Recognition of a bacterial heme-binding protein by a nanobody

An arginine near the end of a helix was the most distinctive residue of the site on this bacterial heme-binding protein. Beside it lay a leucine and a short loop, while another helix and further loops completed a surface that mixed hydrophobic and acidic side chains. The binder was a nanobody (VHH) of 119 residues. All structures and changes in binding described here were computed predictions, and none was measured.

Target sequence: MASGLTLERVEQCLQQGKAEAQRLGVEAAIVVVDAAGHLMGALRFAEALWVTPQIAQAKATTAVAFRASTAELETRWQERPMFANSVLNLSPGQFVVGKGAVPIVMDGTVVGAVGVSGGIPADLDHTIAEAAVA

Starting nanobody: QVQLVESGGGLVQPGGSLRLSCAASGSTSSIKIMGWYRQAPGEQRESVASMSRKGGTYYADSVKGRFTISRDNAKNTVALQMNSLKPEDTAVYYCHAVSRRSGLIPEYWGQGTQVTVSS

Predicted starting complex, target first:
């Protein structure tokens, strides 16, 4: 079986996320990573803060590492703050637990994730990520 | 530089309706998103609904189908129509705006208006 995450799919995710960010008025960064957490594509709205793409990528990396949206991970770990903090320290800068990343699933398999940052509140980032993977 | 003034809160029975309104003044052309948050006693403040300048809407799952956000760009107002109200909707509701100018992303908050849903 091939890797499952094609460049065409990555471009589709980026464009679907861009459209939703525009609809919601969010100056976002949108990042797609593959199943190993490696960057496959990114875009940054011109007025997004310079740190926003880094946050978006870290959210995406977290989603593929745990095969769950970061919204779900927030809920799952809200009563386990010491565990959540330990996860963040496994590889400084690689993980962010905050709403805005959603796995890309193909044929029942997580093949990557979309991560989004820049929305206020972060629920907007999650909404954008959901639209991106649709 | 943006002031937000809410109105329309009050006491209502379960199943009833209220309409909140928020008027923005000041540097309103810089506003990108307006919306509503709420905070119940002992809870964290949560987003309820928002609307971008282009009319895109977001709703929290707990209010979808019952609440409708609308915006009058000419009057710089945002309204929240709240139908089928439940006791769990009891909270202070805050108008919120996000602006964008010269690389800054300031947020503005209204004073809050109490909504109480009880029999």
């Amino acid at each position: 079986m091939a890797s499952g995450l094609t460049l065409e799919r990555v471009e589709q995710c980026l464009q679907q996320g861009k459209a939703e960010a525009q609809r919601l008025g969010v100056e976002a960064a949108i990042v797609v990573v593959d199943a190993a957490g490696h960057l496959m594509g990114a875009l940054r709205f011109a007025e997004a803060l310079w740190v926003t793409p880094q946050i978006a990528q870290a959210k995406a990396t977290t989603a593929v590492a745990f095969r769950a949206s970061t919204a779900e991970l927030e809920t799952r770990w809200q009563e386990r703050p010491m565990f959540a903090n330990s996860v963040l320290n496994l590889s400084p800068g690689q993980f962010v637990v905050g709403k805005g990343a959603v796995p890309i699933v193909m044929d029942g398999t997580v093949v990557g994730a979309v991560g989004v940052s820049g929305g206020i509140p972060a629920d907007l980032d999650h909404t954008i990520a959901e639209a991106a993977v649709a | 530089q943006v002031q937000l003034v809410e109105s329309g809160g009050g006491l209502v029975q379960p199943g009833g309706s209220l309409r909140l309104s928020c008027a923005a003044s000041g540097s309103t052309s810089s506003i990108k998103i307006m919306g509503w948050y709420r905070q119940a006693p002992g809870e964290q403040r949560e987003s309820v609904a928002s609307m971008s300048r282009k009319g895109g809407t977001y709703y929290a799952d707990s209010v979808k189908g019952r609440f409708t956000i609308s915006r009058d760009n000419a009057k710089n107002t945002v309204a929240l129509q709240m139908n089928s109200l439940k006791p769990e909707d009891t909270a202070v509701y805050y108008c919120h705006a996000v602006s964008r100018r010269s690389g800054l992303i300031p947020e503005y908050w209204g004073q809050g208006t109490q909504v109480t849903v009880s029999s």

Residues are numbered sequentially along each chain, without an antibody numbering scheme. In the starting model, the nanobody's CDR2 loop met target R23, L24, D123 and L124. Its framework residues Y37 and S47 rested on target P121, and CDR3 reached target E27, E47, L49 and I120. Each mutant was made from, and compared with, the best design up to that point, called the parent.

(1) The prediction for S52N was weakened binding relative to the parent. Binder S52, in CDR2, had hydrogen-bonded to the backbone of target R23 and packed against L24. Asparagine kept these interactions and added a hydrogen bond to the L24 backbone, so the contacts alone did not explain the decline. Its longer amide side chain may have fitted less comfortably so close to the helix end. The serine was retained.

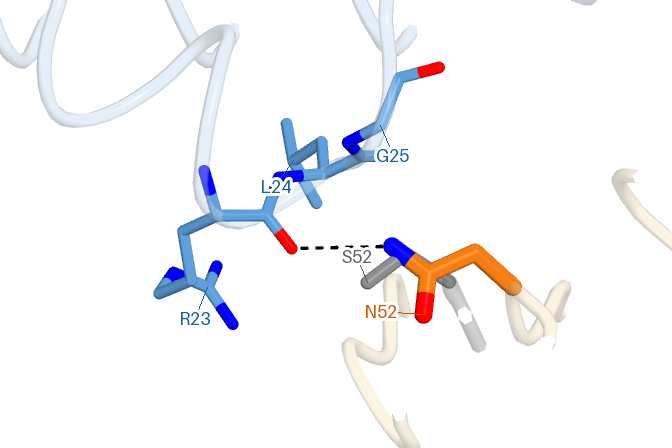
S52N beside target R23, L24 and G25, with the old side chain in gray, the new one in orange and target residues in blue. The close-ups each come from a single predicted structure, whose polar contacts are dashed; the discussion ignores those that don't recur across predictions.

(2) Once T57Q was introduced, the nanobody was predicted to bind neither more tightly nor more weakly. This CDR2 position hydrogen-bonded to target R23 through its own backbone, and glutamine preserved that bond. A main-chain interaction can survive a change of side chain, which probably accounted for the tolerance. The substitution was not adopted.

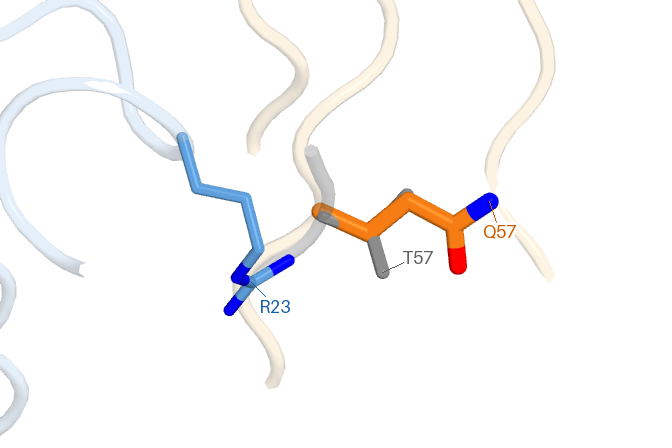
T57Q next to target R23.

(3) With S52T, predicted binding weakened. Threonine still lay against target L24, but its hydrogen bond moved from the backbone of R23 to that of L24. Binder K54 came to rest on target G25, while binder T57 lost its bond to R23 and Y37 lost its contact with P121. The extra methyl group may have nudged CDR2 out of position, with effects reaching the framework. The parent stood.

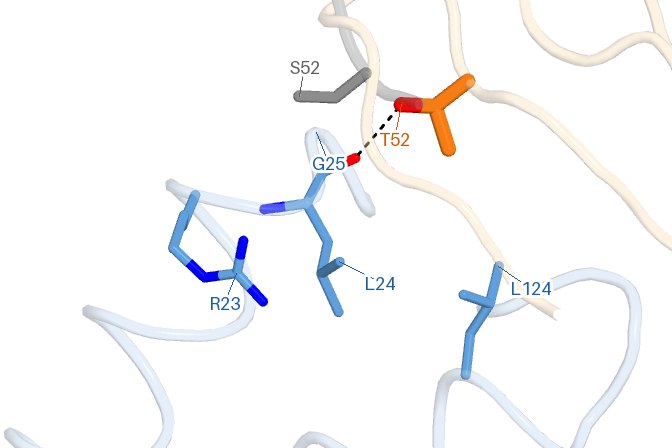
S52T among target R23, L24, G25 and L124.

(4) For the mutant carrying I33W, the modelled association was strongly disfavored relative to the parent. Binder I33, in CDR1, had only grazed target L24, G25, V26 and L124. With tryptophan, the nanobody could not be placed on the target with confidence, so no new contacts could be assigned. The light contacts of isoleucine probably did not signify room for an indole ring, and the mutant was discarded.

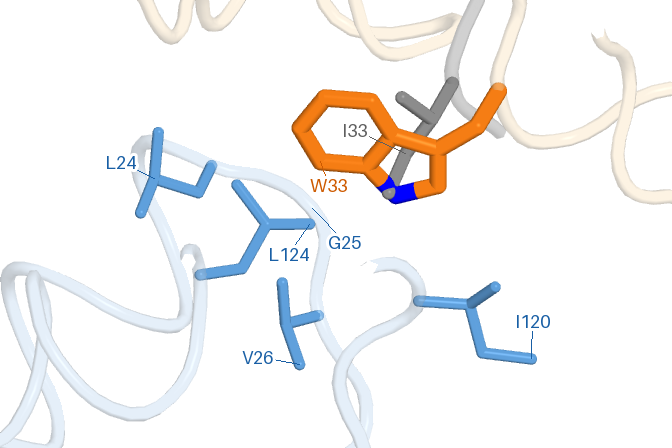
I33W with target L24, G25, V26, I120 and L124.

(5) T57Y was a predicted step back from the parent. The backbone bond from binder position 57 to target R23 persisted, and the ring gained no contact, leaving the cause uncertain. Since flexible glutamine had been tolerated, a rigid aromatic side chain may have been harder to accommodate. The parent was again unchanged.

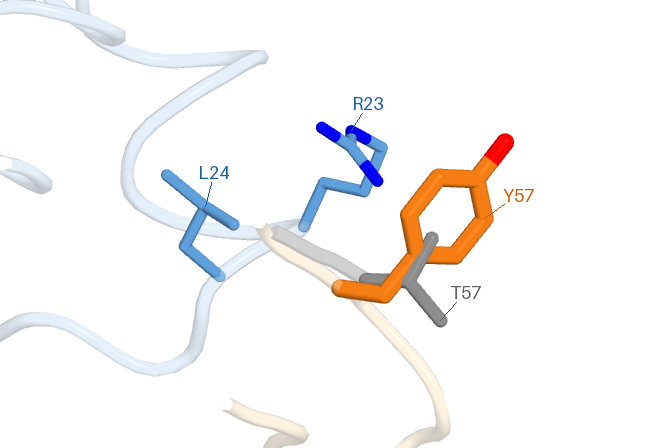
T57Y alongside target R23 and L24.

(6) The modelling suggested that G56W greatly loosened binding. Binder G56, in CDR2, had only brushed target R23, and the mutant gave no reliable bound arrangement. Glycine takes up minimal space and allows backbone angles that are unfavorable for other residues. Either property could have mattered here, and the glycine stayed.

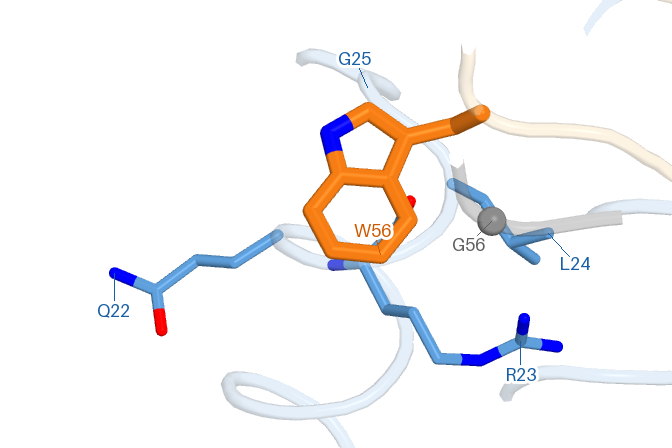
G56W near target Q22, R23, L24 and G25.

(7) For I33T + Y58W, the prediction was improved binding. In CDR2, binder Y58 had packed on target D123 and L124 and hydrogen-bonded to D123. Tryptophan kept the packing and extended along the helix to T127, which it both touched and hydrogen-bonded. Binder S47 now supplied a hydrogen bond to D123. In CDR1, the smaller T33 remained lightly in touch with target L24 and G25, but no longer with V26 or L124. The broad indole, with its NH donor, appeared well suited to the helix face, although this mutant could not separate the two substitutions. Both passed into the new parent.

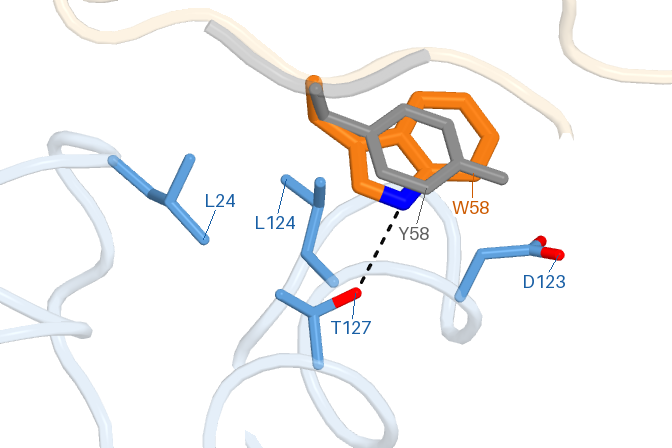
Y58W against target L24, D123, L124 and T127.

(8) Once K54E + T57A was introduced, the nanobody became a tighter binder in the prediction. Binder K54 had made no steady contact, whereas glutamate just reached target Q22. A57 preserved the backbone bond to target R23, showing that the bond did not require the threonine hydroxyl. Such small contact changes hardly explained the gain. Reversing the charge near an arginine might have helped, as might trimming position 57, but neither substitution was tested alone. Both were carried forward.

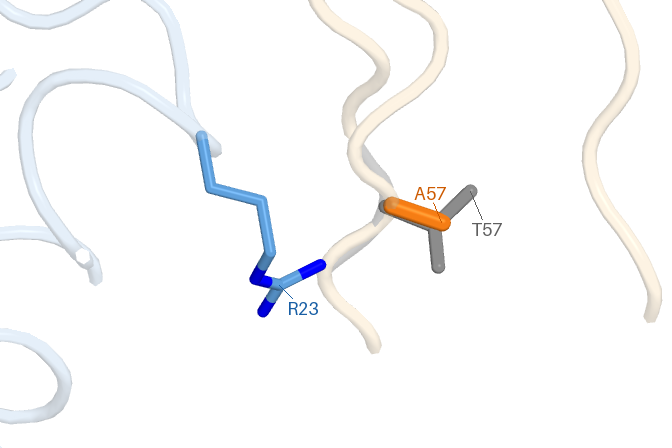
T57A beside target R23.

(9) With G56P + G103A, predicted binding fell sharply. Binder G56 had lightly touched target R23 and L24, and G103, in CDR3, had skimmed L49. No dependable complex emerged for the mutant. Both substitutions restricted a flexible backbone, proline especially so. The earlier result with G56W made position 56 a suspect, but G103A could also have contributed. Neither was kept.

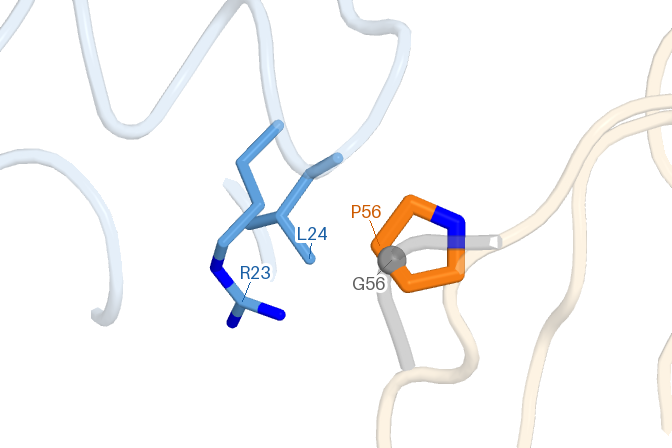
G56P next to target R23 and L24.

(10) For the mutant carrying W58Y, the computed association was less favorable than the parent's. Tyrosine still packed on target D123 and L124, but both the packing and the hydrogen bond at T127 disappeared, as did the bond from binder S47 to D123. This reversion isolated position 58 and showed that tryptophan itself was preferred, probably for its reach along the helix. W58 remained in the parent.

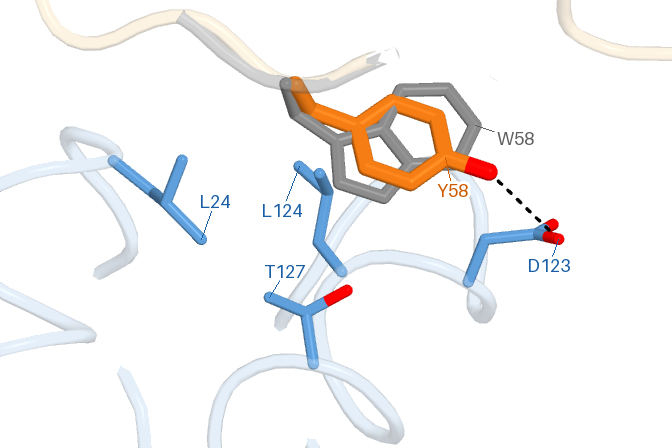
W58Y against target L24, D123, L124 and T127.

(11) W58A + R100N was a large predicted regression. Alanine made only glancing contact with target L24 and L124, giving up the interactions with D123 and T127, and binder S47 again lost its bond to D123. In CDR3, R100 had packed on target E27 and E47 and hydrogen-bonded to the E47 backbone, whereas asparagine found no steady partner. Shortening both side chains stripped contacts from separate parts of the site, and the cost could not be apportioned. The pair was rejected.

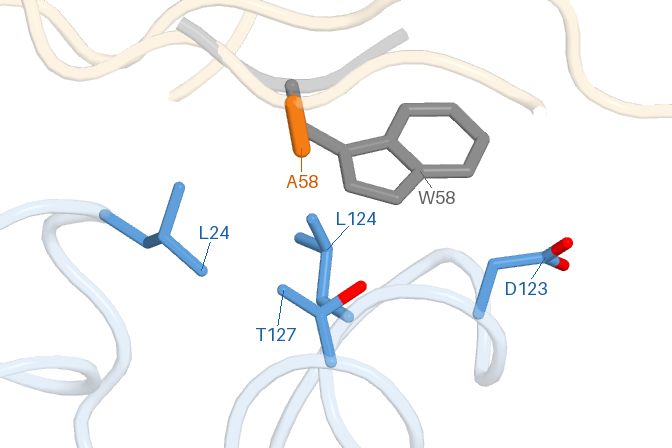
W58A with target L24, D123, L124 and T127.

(12) The modelled complex suggested that S52N + W58Y loosened binding considerably. N52 again bonded to the backbones of target R23 and L24. Y58 packed on D123 and L124 and hydrogen-bonded to D123, but did not reach T127. Binder S47 lost its bond to D123, and R100 no longer packed on target E47. Each substitution had been unfavorable alone, so their penalties plausibly accumulated despite the new hydrogen bonds. The parent was retained.

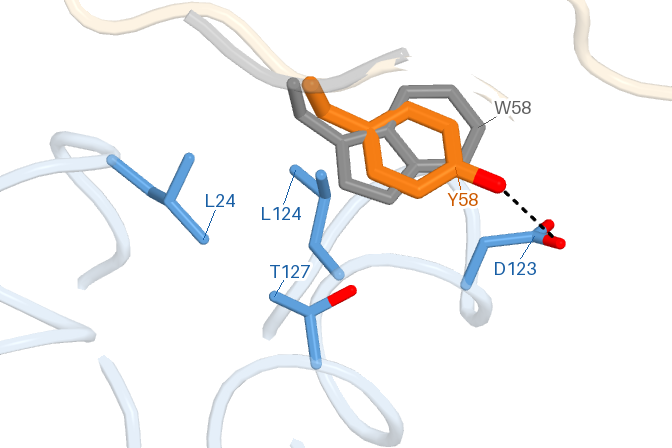
W58Y, from the double mutant, beside target L24, D123, L124 and T127.

(13) The prediction for S52T + V98I was weaker binding than the parent's. T52 stayed against target L24 but lacked the serine's bond to the R23 backbone. In CDR3, isoleucine packed on target I120 just as valine had. Binder S47 lost its bond to D123, and binder I105 lost contact with target L49. The decline agreed with the earlier result for S52T alone, leaving the effect of V98I unresolved. Neither was adopted.

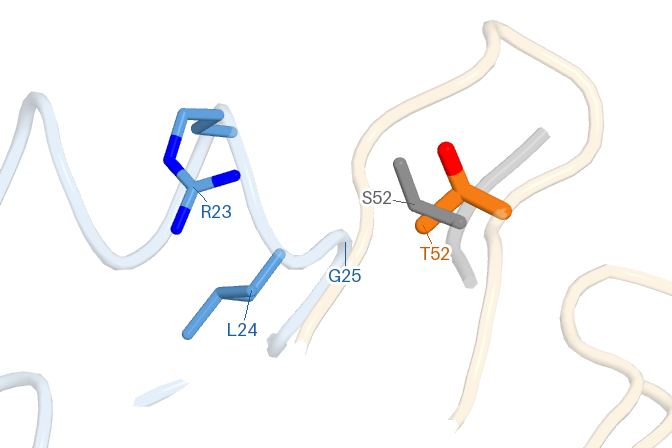
S52T with target R23, L24 and G25.

(14) Once G56Y + I105N was introduced, the nanobody became a far weaker binder in the model, and its placement was too uncertain to interpret. Tyrosine put a bulky ring where glycine had lain close to target R23 and L24. Asparagine replaced the hydrophobic CDR3 side chain that had rested on target L49. Either could have been damaging, although every mutant lacking G56 had fared similarly. Both substitutions were dropped.

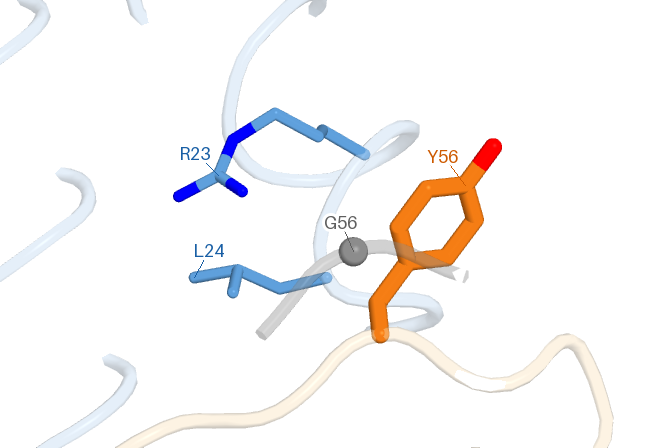
G56Y near target R23 and L24.

(15) With R100Y, predicted binding improved. Like the arginine before it, binder Y100 packed on target E27 and E47, but it hydrogen-bonded to the backbone of E27 instead of E47. Binder K32, in CDR1, also settled against target G25. Arginine might have seemed the natural partner for glutamates, yet its modelled contacts had been packing and a backbone bond. Tyrosine could supply both, perhaps with less flexibility to lose on binding. This mutant became the parent.

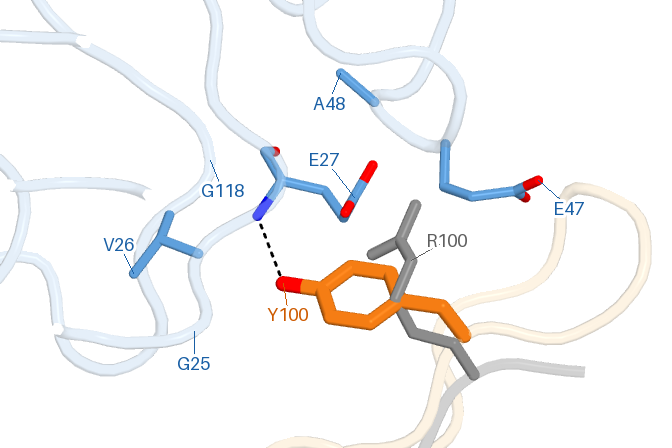
R100Y among target G25, V26, E27, E47, A48 and G118.

(16) For the mutant carrying S52T on this parent, the predicted association was strongly disfavored. Threonine kept the contact with target L24 but again failed to bond to the R23 backbone, and binder T33 lost its packing on G25. The result reinforced the inference that this position had little room for anything larger than serine, even with the hydroxyl conserved. S52 was kept.

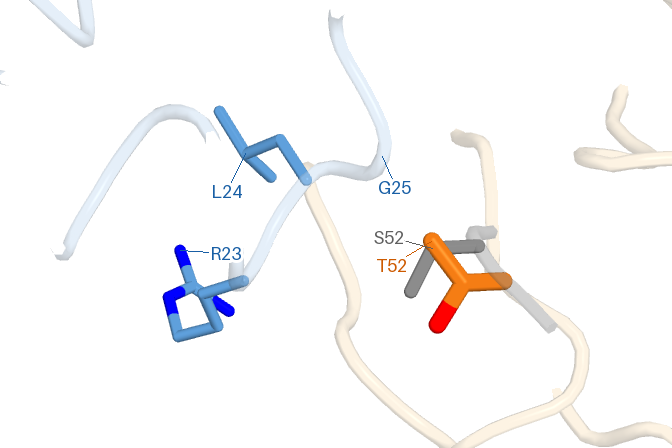
S52T beside target R23, L24 and G25.

(17) S50I gave essentially no predicted change from the parent. Binder S50, in CDR2, had scarcely reached target L124, whereas isoleucine packed against both P121 and L124. The added hydrophobic contact looked chemically suitable, and the contacts did not reveal why it brought no benefit. The parent was left as it was.

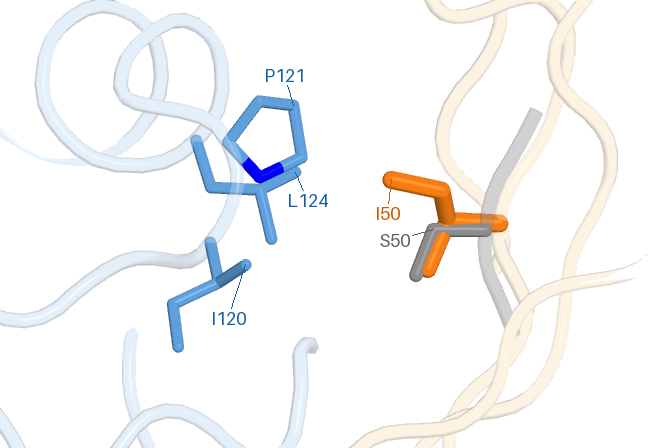
S50I with target I120, P121 and L124.

The best design was mutant 15, which carried I33T + K54E + T57A + Y58W + R100Y. It was predicted to bind far better than the starting nanobody, and its interface was modelled with confidence. In that complex, binder K32 also formed a salt bridge with target E27.

Final nanobody: QVQLVESGGGLVQPGGSLRLSCAASGSTSSIKTMGWYRQAPGEQRESVASMSREGGAWYADSVKGRFTISRDNAKNTVALQMNSLKPEDTAVYYCHAVSYRSGLIPEYWGQGTQVTVSS

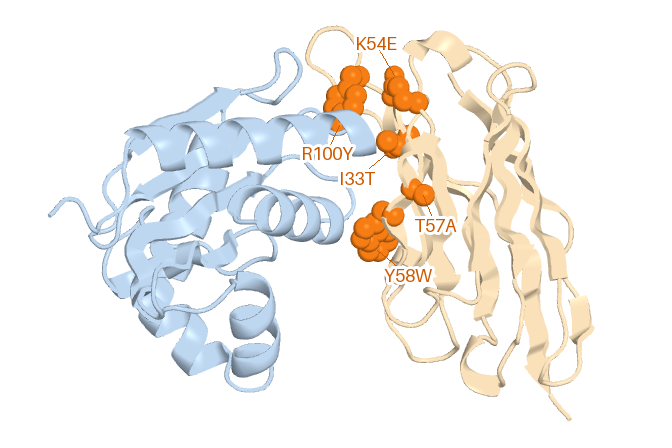
The whole final complex, with the target in pale blue, the binder in pale orange and side chains that differ from the start as orange spheres.

The predictions favored a close, compact fit around target R23, L24 and G25. There the binder used a small hydroxyl side chain at 52, glycine at 56 and a backbone hydrogen bond at 57, where alanine sufficed. On the helix bearing target D123, L124 and T127, they favored tryptophan over tyrosine at binder 58, accompanied by a bond from S47 to D123. Between target E27 and E47, they preferred tyrosine to arginine at binder 100, with K32 providing a positive charge nearby. Binder Y37 and S47 covered target P121, V98 and E107 covered I120, and I105 covered L49, although these residues' individual contributions were not isolated.

The predictions argued against enlarging binder 52, replacing G56, placing tryptophan at 33 or tyrosine at 57, and shortening 58 and 100 together. An extra hydrogen bond or hydrophobic contact was not enough by itself: the favored side chains were small at the helix end around R23 and aromatic beside T127 and E27.